# Redesigning a minibinder against bacterioferritin, change by change

The target is bacterioferritin from Sporomusa.

Target sequence: MKGNPQLIETLNSLLADELSAINQYIVHSEMCANWGYDKLHNRFEQRAISEMKHAEKLIARILFLEGTPIVSKLKEIHIGSDIPKQLEYDHAAEEGAIAAYNAAIKLAGDVNDFATREILEEILNDEDRHIDGIEELQDQISHMTLPIFLTTQVE

Starting binder: SDSYRLFKRFNSELAKLQDGGTEEEVDKLIDYFEKRIDDDDDEFVKSFLKILKLLKKQKKKNQ

Every structure and binding outcome described here comes from computer prediction rather than laboratory measurement.

## Step 1: Y4F and F44M

With Y4F and F44M, the design is predicted to bind better and becomes the current lead. In the binder's first helix, position 4 sheds its hydroxyl but still rests against target I26 and E30. In the third, the flexible M44 keeps target I26 and I49 while giving up A48, and binder F7 now reaches target M52. Either change could account for the gain.

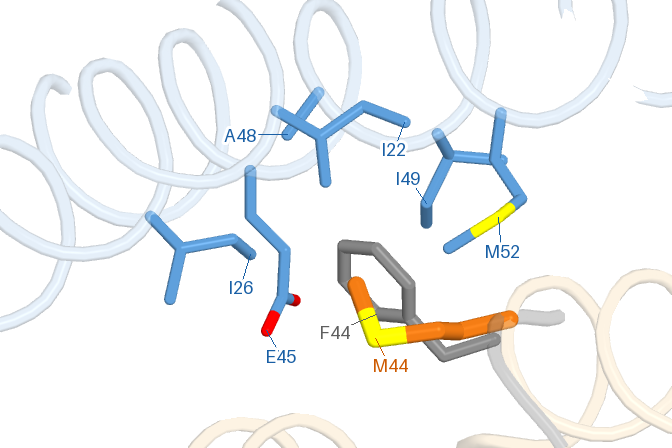
F44M among target I26, A48, I49 and M52, with the old side chain in gray, the new one in orange and target residues in blue. Throughout, dashed lines are the polar contacts of just the one model drawn; the discussion ignores those that don't recur across predictions.

## Step 2: Q58W

Q58W is predicted to be beneficial and is kept. Near the end of the third helix, glutamine met only target L63, whereas tryptophan also covers T68 and P69 in the neighboring loop. The broad indole ring probably buries more of this surface. Binder L54 and L55 also gain contacts, with target E56 and V71 respectively.

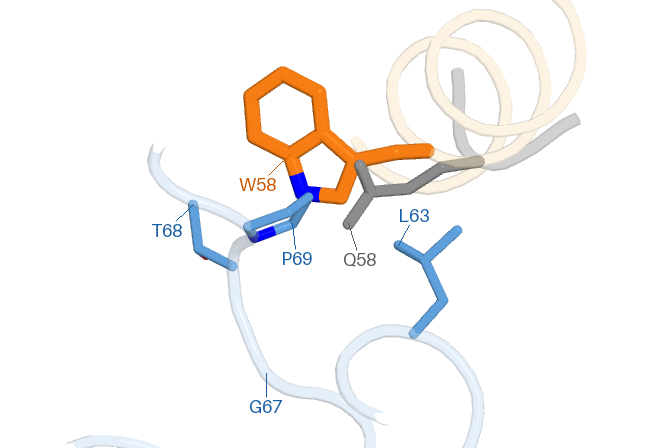
Q58W beside target L63, G67, T68 and P69.

## Step 3: W58H

W58H yields a far poorer predicted binder, so tryptophan stays. Histidine retains target L63 but loses T68 and P69, and the hydrogen bond from binder N11 to target N23 disappears. Being aromatic seems insufficient here, as the smaller, more polar ring does not span the patch.

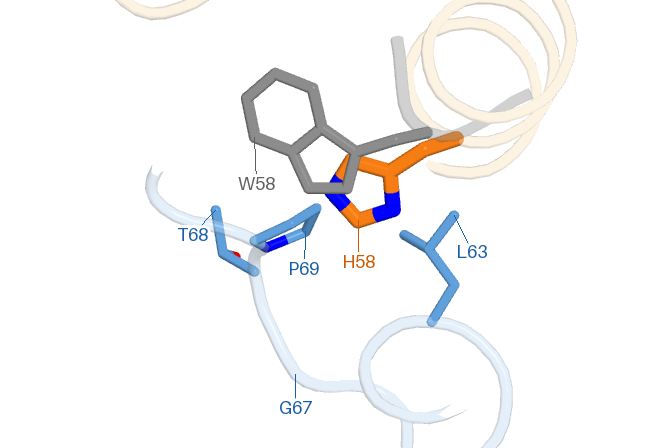
W58H near target L63, G67, T68 and P69.

## Step 4: F4K and K50H

Together, F4K and K50H underperform in silico by a wide margin and are discarded. K4 still touches target I26 and E30, and H50 still touches target E56, although binder M44 and L55 each lose a contact. Lysine may cover the nonpolar I26 poorly, or histidine may suit the acidic E56 less well, but the two effects cannot be separated.

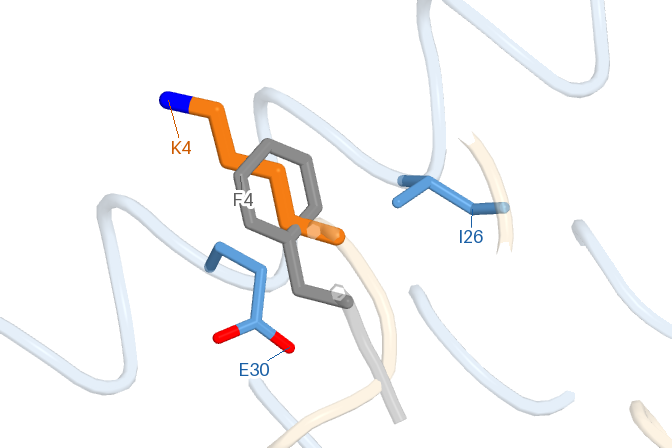
F4K next to target I26 and E30.

## Step 5: K50R

K50R is predicted to be roughly neutral, leaving the current lead unchanged. Arginine lies against target E56 as lysine does and adds a salt bridge to it. Surface charge pairs must compete with water, which may be why this one brings no clear advantage.

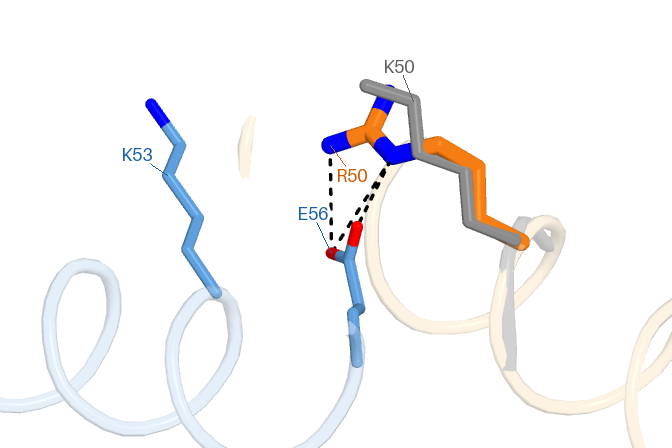
K50R with target K53 and E56.

## Step 6: F4L

The F4L variant is predicted to bind more weakly and is set aside. Leucine preserves the contacts with target I26 and E30, but nearby binder F7 loses target M52. A flat ring at position 4 may seat this end of the helix better than a branched chain does.

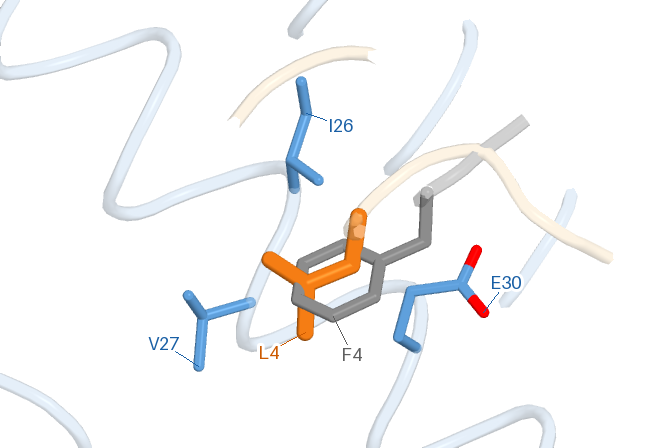
F4L alongside target I26, V27 and E30.

## Step 7: F4A

F4A is predicted to be deleterious, so phenylalanine remains. Alanine still meets target E30 but falls short of I26, and several contacts along the binder's third helix vanish. This suggests that covering I26 is useful, although the leucine result shows that simply touching it is not enough.

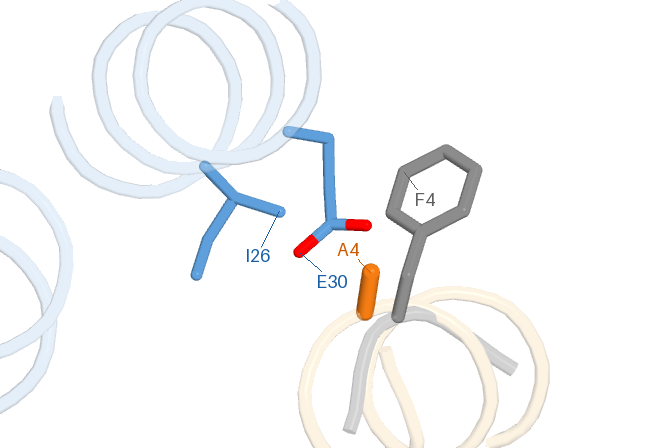
F4A beside target I26 and E30.

## Step 8: L14F

With L14F, the design is predicted to bind far worse, and the change is dropped. In the first helix, leucine contacts only target V71, while phenylalanine adds I59, L63 and P69. However, the binder shifts on the target, pulling its F4 off target E30 and its F7 off target N23 and I26. The larger ring apparently fits only at the expense of packing elsewhere.

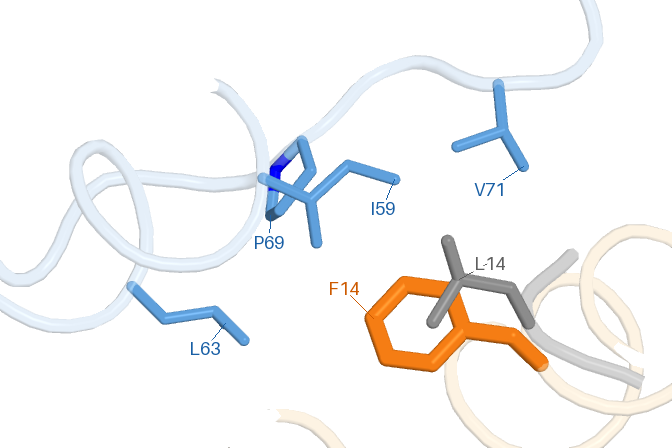
L14F among target I59, L63, P69 and V71, with the old binder superimposed on the new pose.

## Step 9: K50R, L55M and K57Q

The combination of K50R, L55M and K57Q outperforms the current lead in silico and replaces it. Along the third helix, R50 forms a salt bridge with target E56, M55 reaches target P69 as well as V71, and Q57 grazes target L63, where lysine had no stable partner. Because K50R alone was about neutral, the gain probably involves one or both of the other changes, possibly in concert with it.

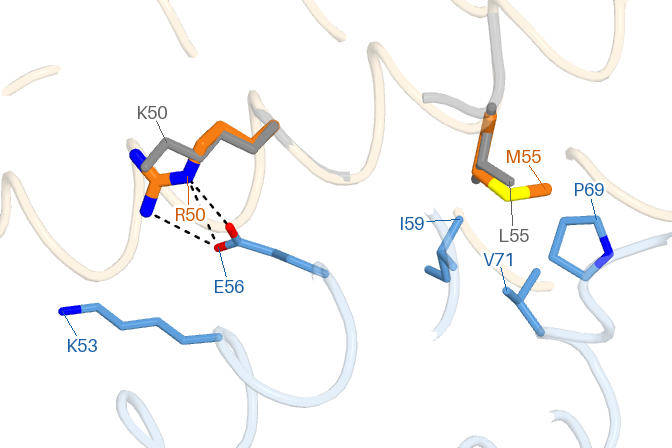
L55M and K50R with target K53, E56, I59, P69 and V71.

## Step 10: F7T

F7T makes a poorer predicted binder and is not adopted. From the first helix, phenylalanine spreads across target I22, N23, I26 and M52, of which threonine retains only I26. The small polar side chain likely leaves this largely hydrophobic site underfilled.

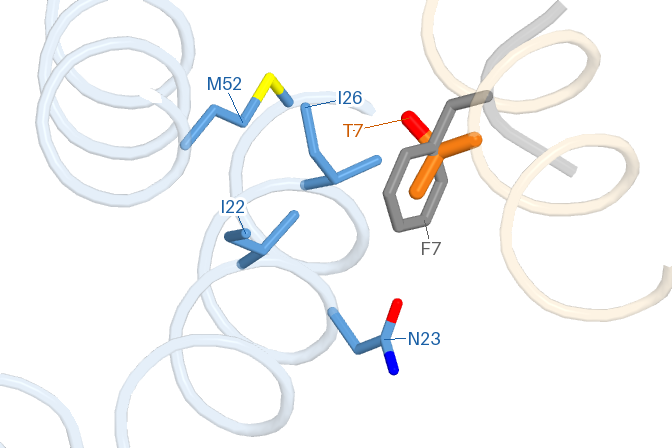
F7T facing target I22, N23, I26 and M52.

## Step 11: N62Q

The N62Q variant is predicted to bind more tightly and becomes the current lead. Neither side chain at this position, near the binder's C-terminus, makes lasting contact with the target. Elsewhere, binder F7 loses target M52, and binder Q18 loses a hydrogen bond to target S72. The contacts do not explain the improvement.

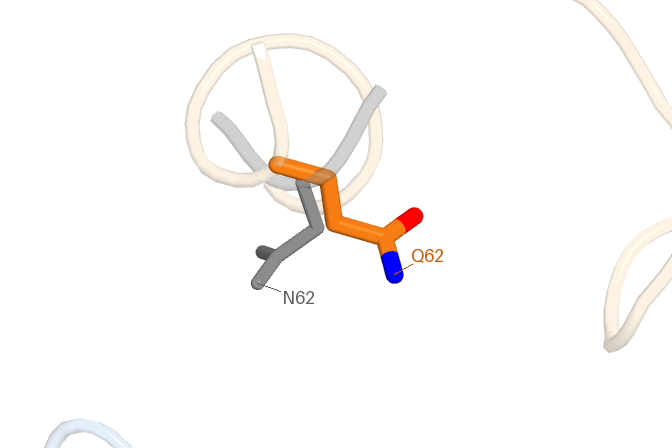
N62Q, with no target residue near enough to be shown.

## Step 12: F7T in the Q62 background

On the updated lead, F7T is predicted to be strongly deleterious and is rejected. Threonine keeps target I26 but gives up I22 and N23. Binder F4 picks up target V27 and binder Q18 regains its hydrogen bond to target S72, yet these gains do not appear to make up for the missing ring.

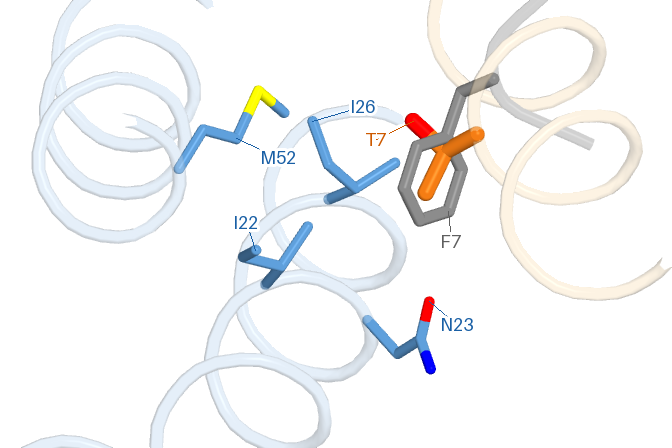
F7T near target I22, N23, I26 and M52.

## Step 13: S47T

S47T gives a better predicted binder and is carried forward. In the third helix, serine touched target M52 and hydrogen-bonded to E56. Threonine gives up that bond and lies against both M52 and K53, while binder F7 recovers target M52 and binder Q18 recovers its bond to target S72. The added methyl group may improve packing enough to outweigh the lost bond and the contacts shed by binder E43 and M44.

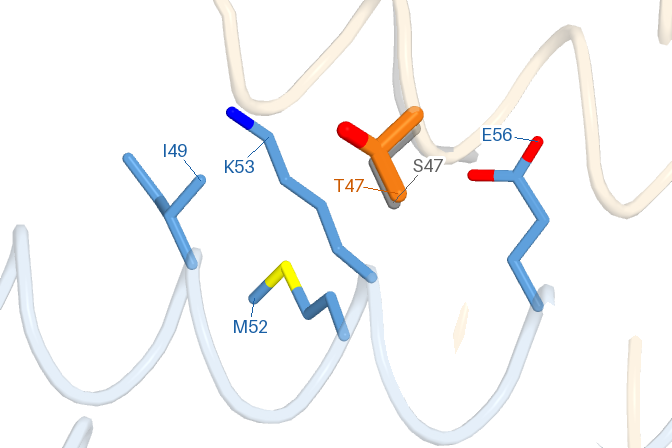
S47T among target I49, M52, K53 and E56.

## Step 14: N11R, A15D and D19N

A design carrying N11R, A15D and D19N is predicted to bind much more weakly, and none of these first-helix changes is kept. R11 trades the hydrogen bond to target N23 for one to the backbone of V71, plus contact with L74. D15 only brushes target S72, against which alanine sat, and N19 brushes it too, where aspartate had no regular partner. Losing the N23 bond or placing a charge at position 15 could be costly, but no change is tested alone.

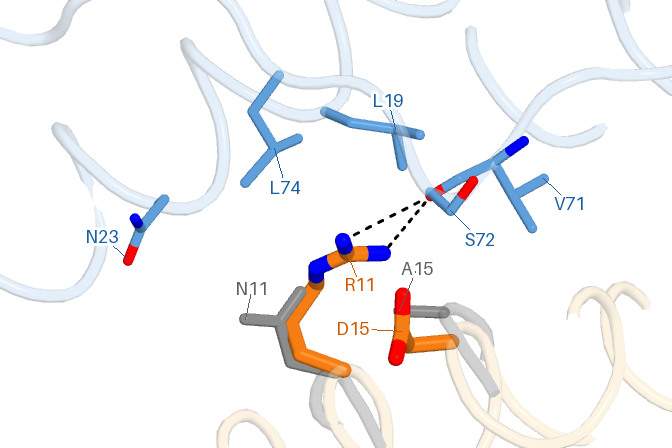
N11R and A15D with target L19, N23, V71, S72 and L74.

## Step 15: F7T in the T47 background

F7T underperforms the current lead substantially in silico, so F7 stays. Contacts with target I22, N23 and M52 are lost, leaving only I26. The same direction of effect in three backgrounds strengthens the inference that this site needs a large hydrophobic side chain.

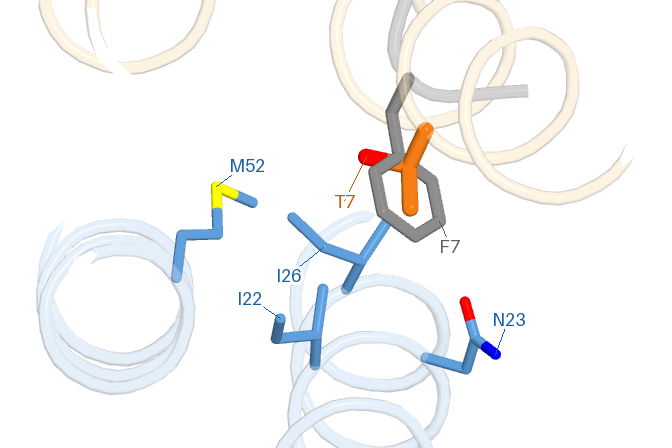
F7T beside target I22, N23, I26 and M52.

## Step 16: F7P

The F7P variant is predicted to bind far worse and is discarded. Proline also reaches only target I26. Binder F10 moves against target L19, I22 and M52, but binder S1, F4 and F48 each lose an interaction. Besides removing the aromatic ring, proline lacks a backbone amide hydrogen and may distort the first helix.

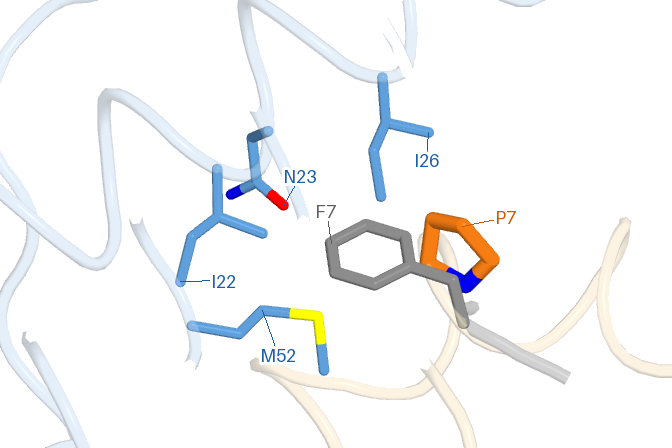
F7P with target I22, N23, I26 and M52.

## The final design

The best design is the lead from step 13, which carries Y4F, F44M, S47T, K50R, L55M, K57Q, Q58W and N62Q. It is predicted to bind far better than the starting binder, and its interface is modelled with confidence.

Final sequence: SDSFRLFKRFNSELAKLQDGGTEEEVDKLIDYFEKRIDDDDDEMVKTFLRILKLMKQWKKKQQ

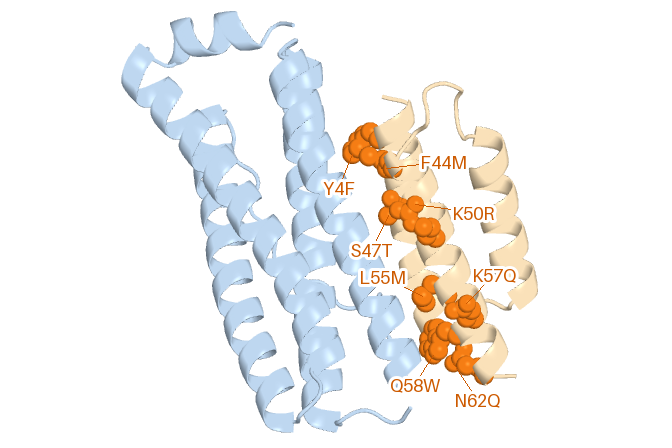
The whole final complex, with the target in pale blue, the binder in pale orange and side chains that differ from the start as orange spheres.

## What this target wants from a binder

The predictions favor large aromatic side chains at three binder positions: phenylalanine at 4 against target I26 and E30, phenylalanine at 7 across target I22, N23, I26 and M52, and tryptophan at 58 over target L63, T68 and P69. Threonine is preferred to serine at 47, beside target M52 and K53.

Binder M44, F48, I51, L54 and M55 supply further nonpolar packing, while L14 and A15 rest against target V71 and S72. Hydrogen bonds link binder S1 to target E30, N11 to target N23, and Q18 to the target loop from P69 to S72. Binder E43 and R50 form salt bridges with target K53 and E56. The individual worth of most of these supporting contacts remains untested.

The predictions argue against threonine or proline at 7, leucine or alanine at 4, histidine at 58 and a bulky ring at 14. They also disfavor F4K with K50H, and N11R with A15D and D19N. A new hydrogen bond, salt bridge or packing contact does not by itself improve predicted binding, so weigh each change by what happens across the whole interface, especially around the three aromatic anchors.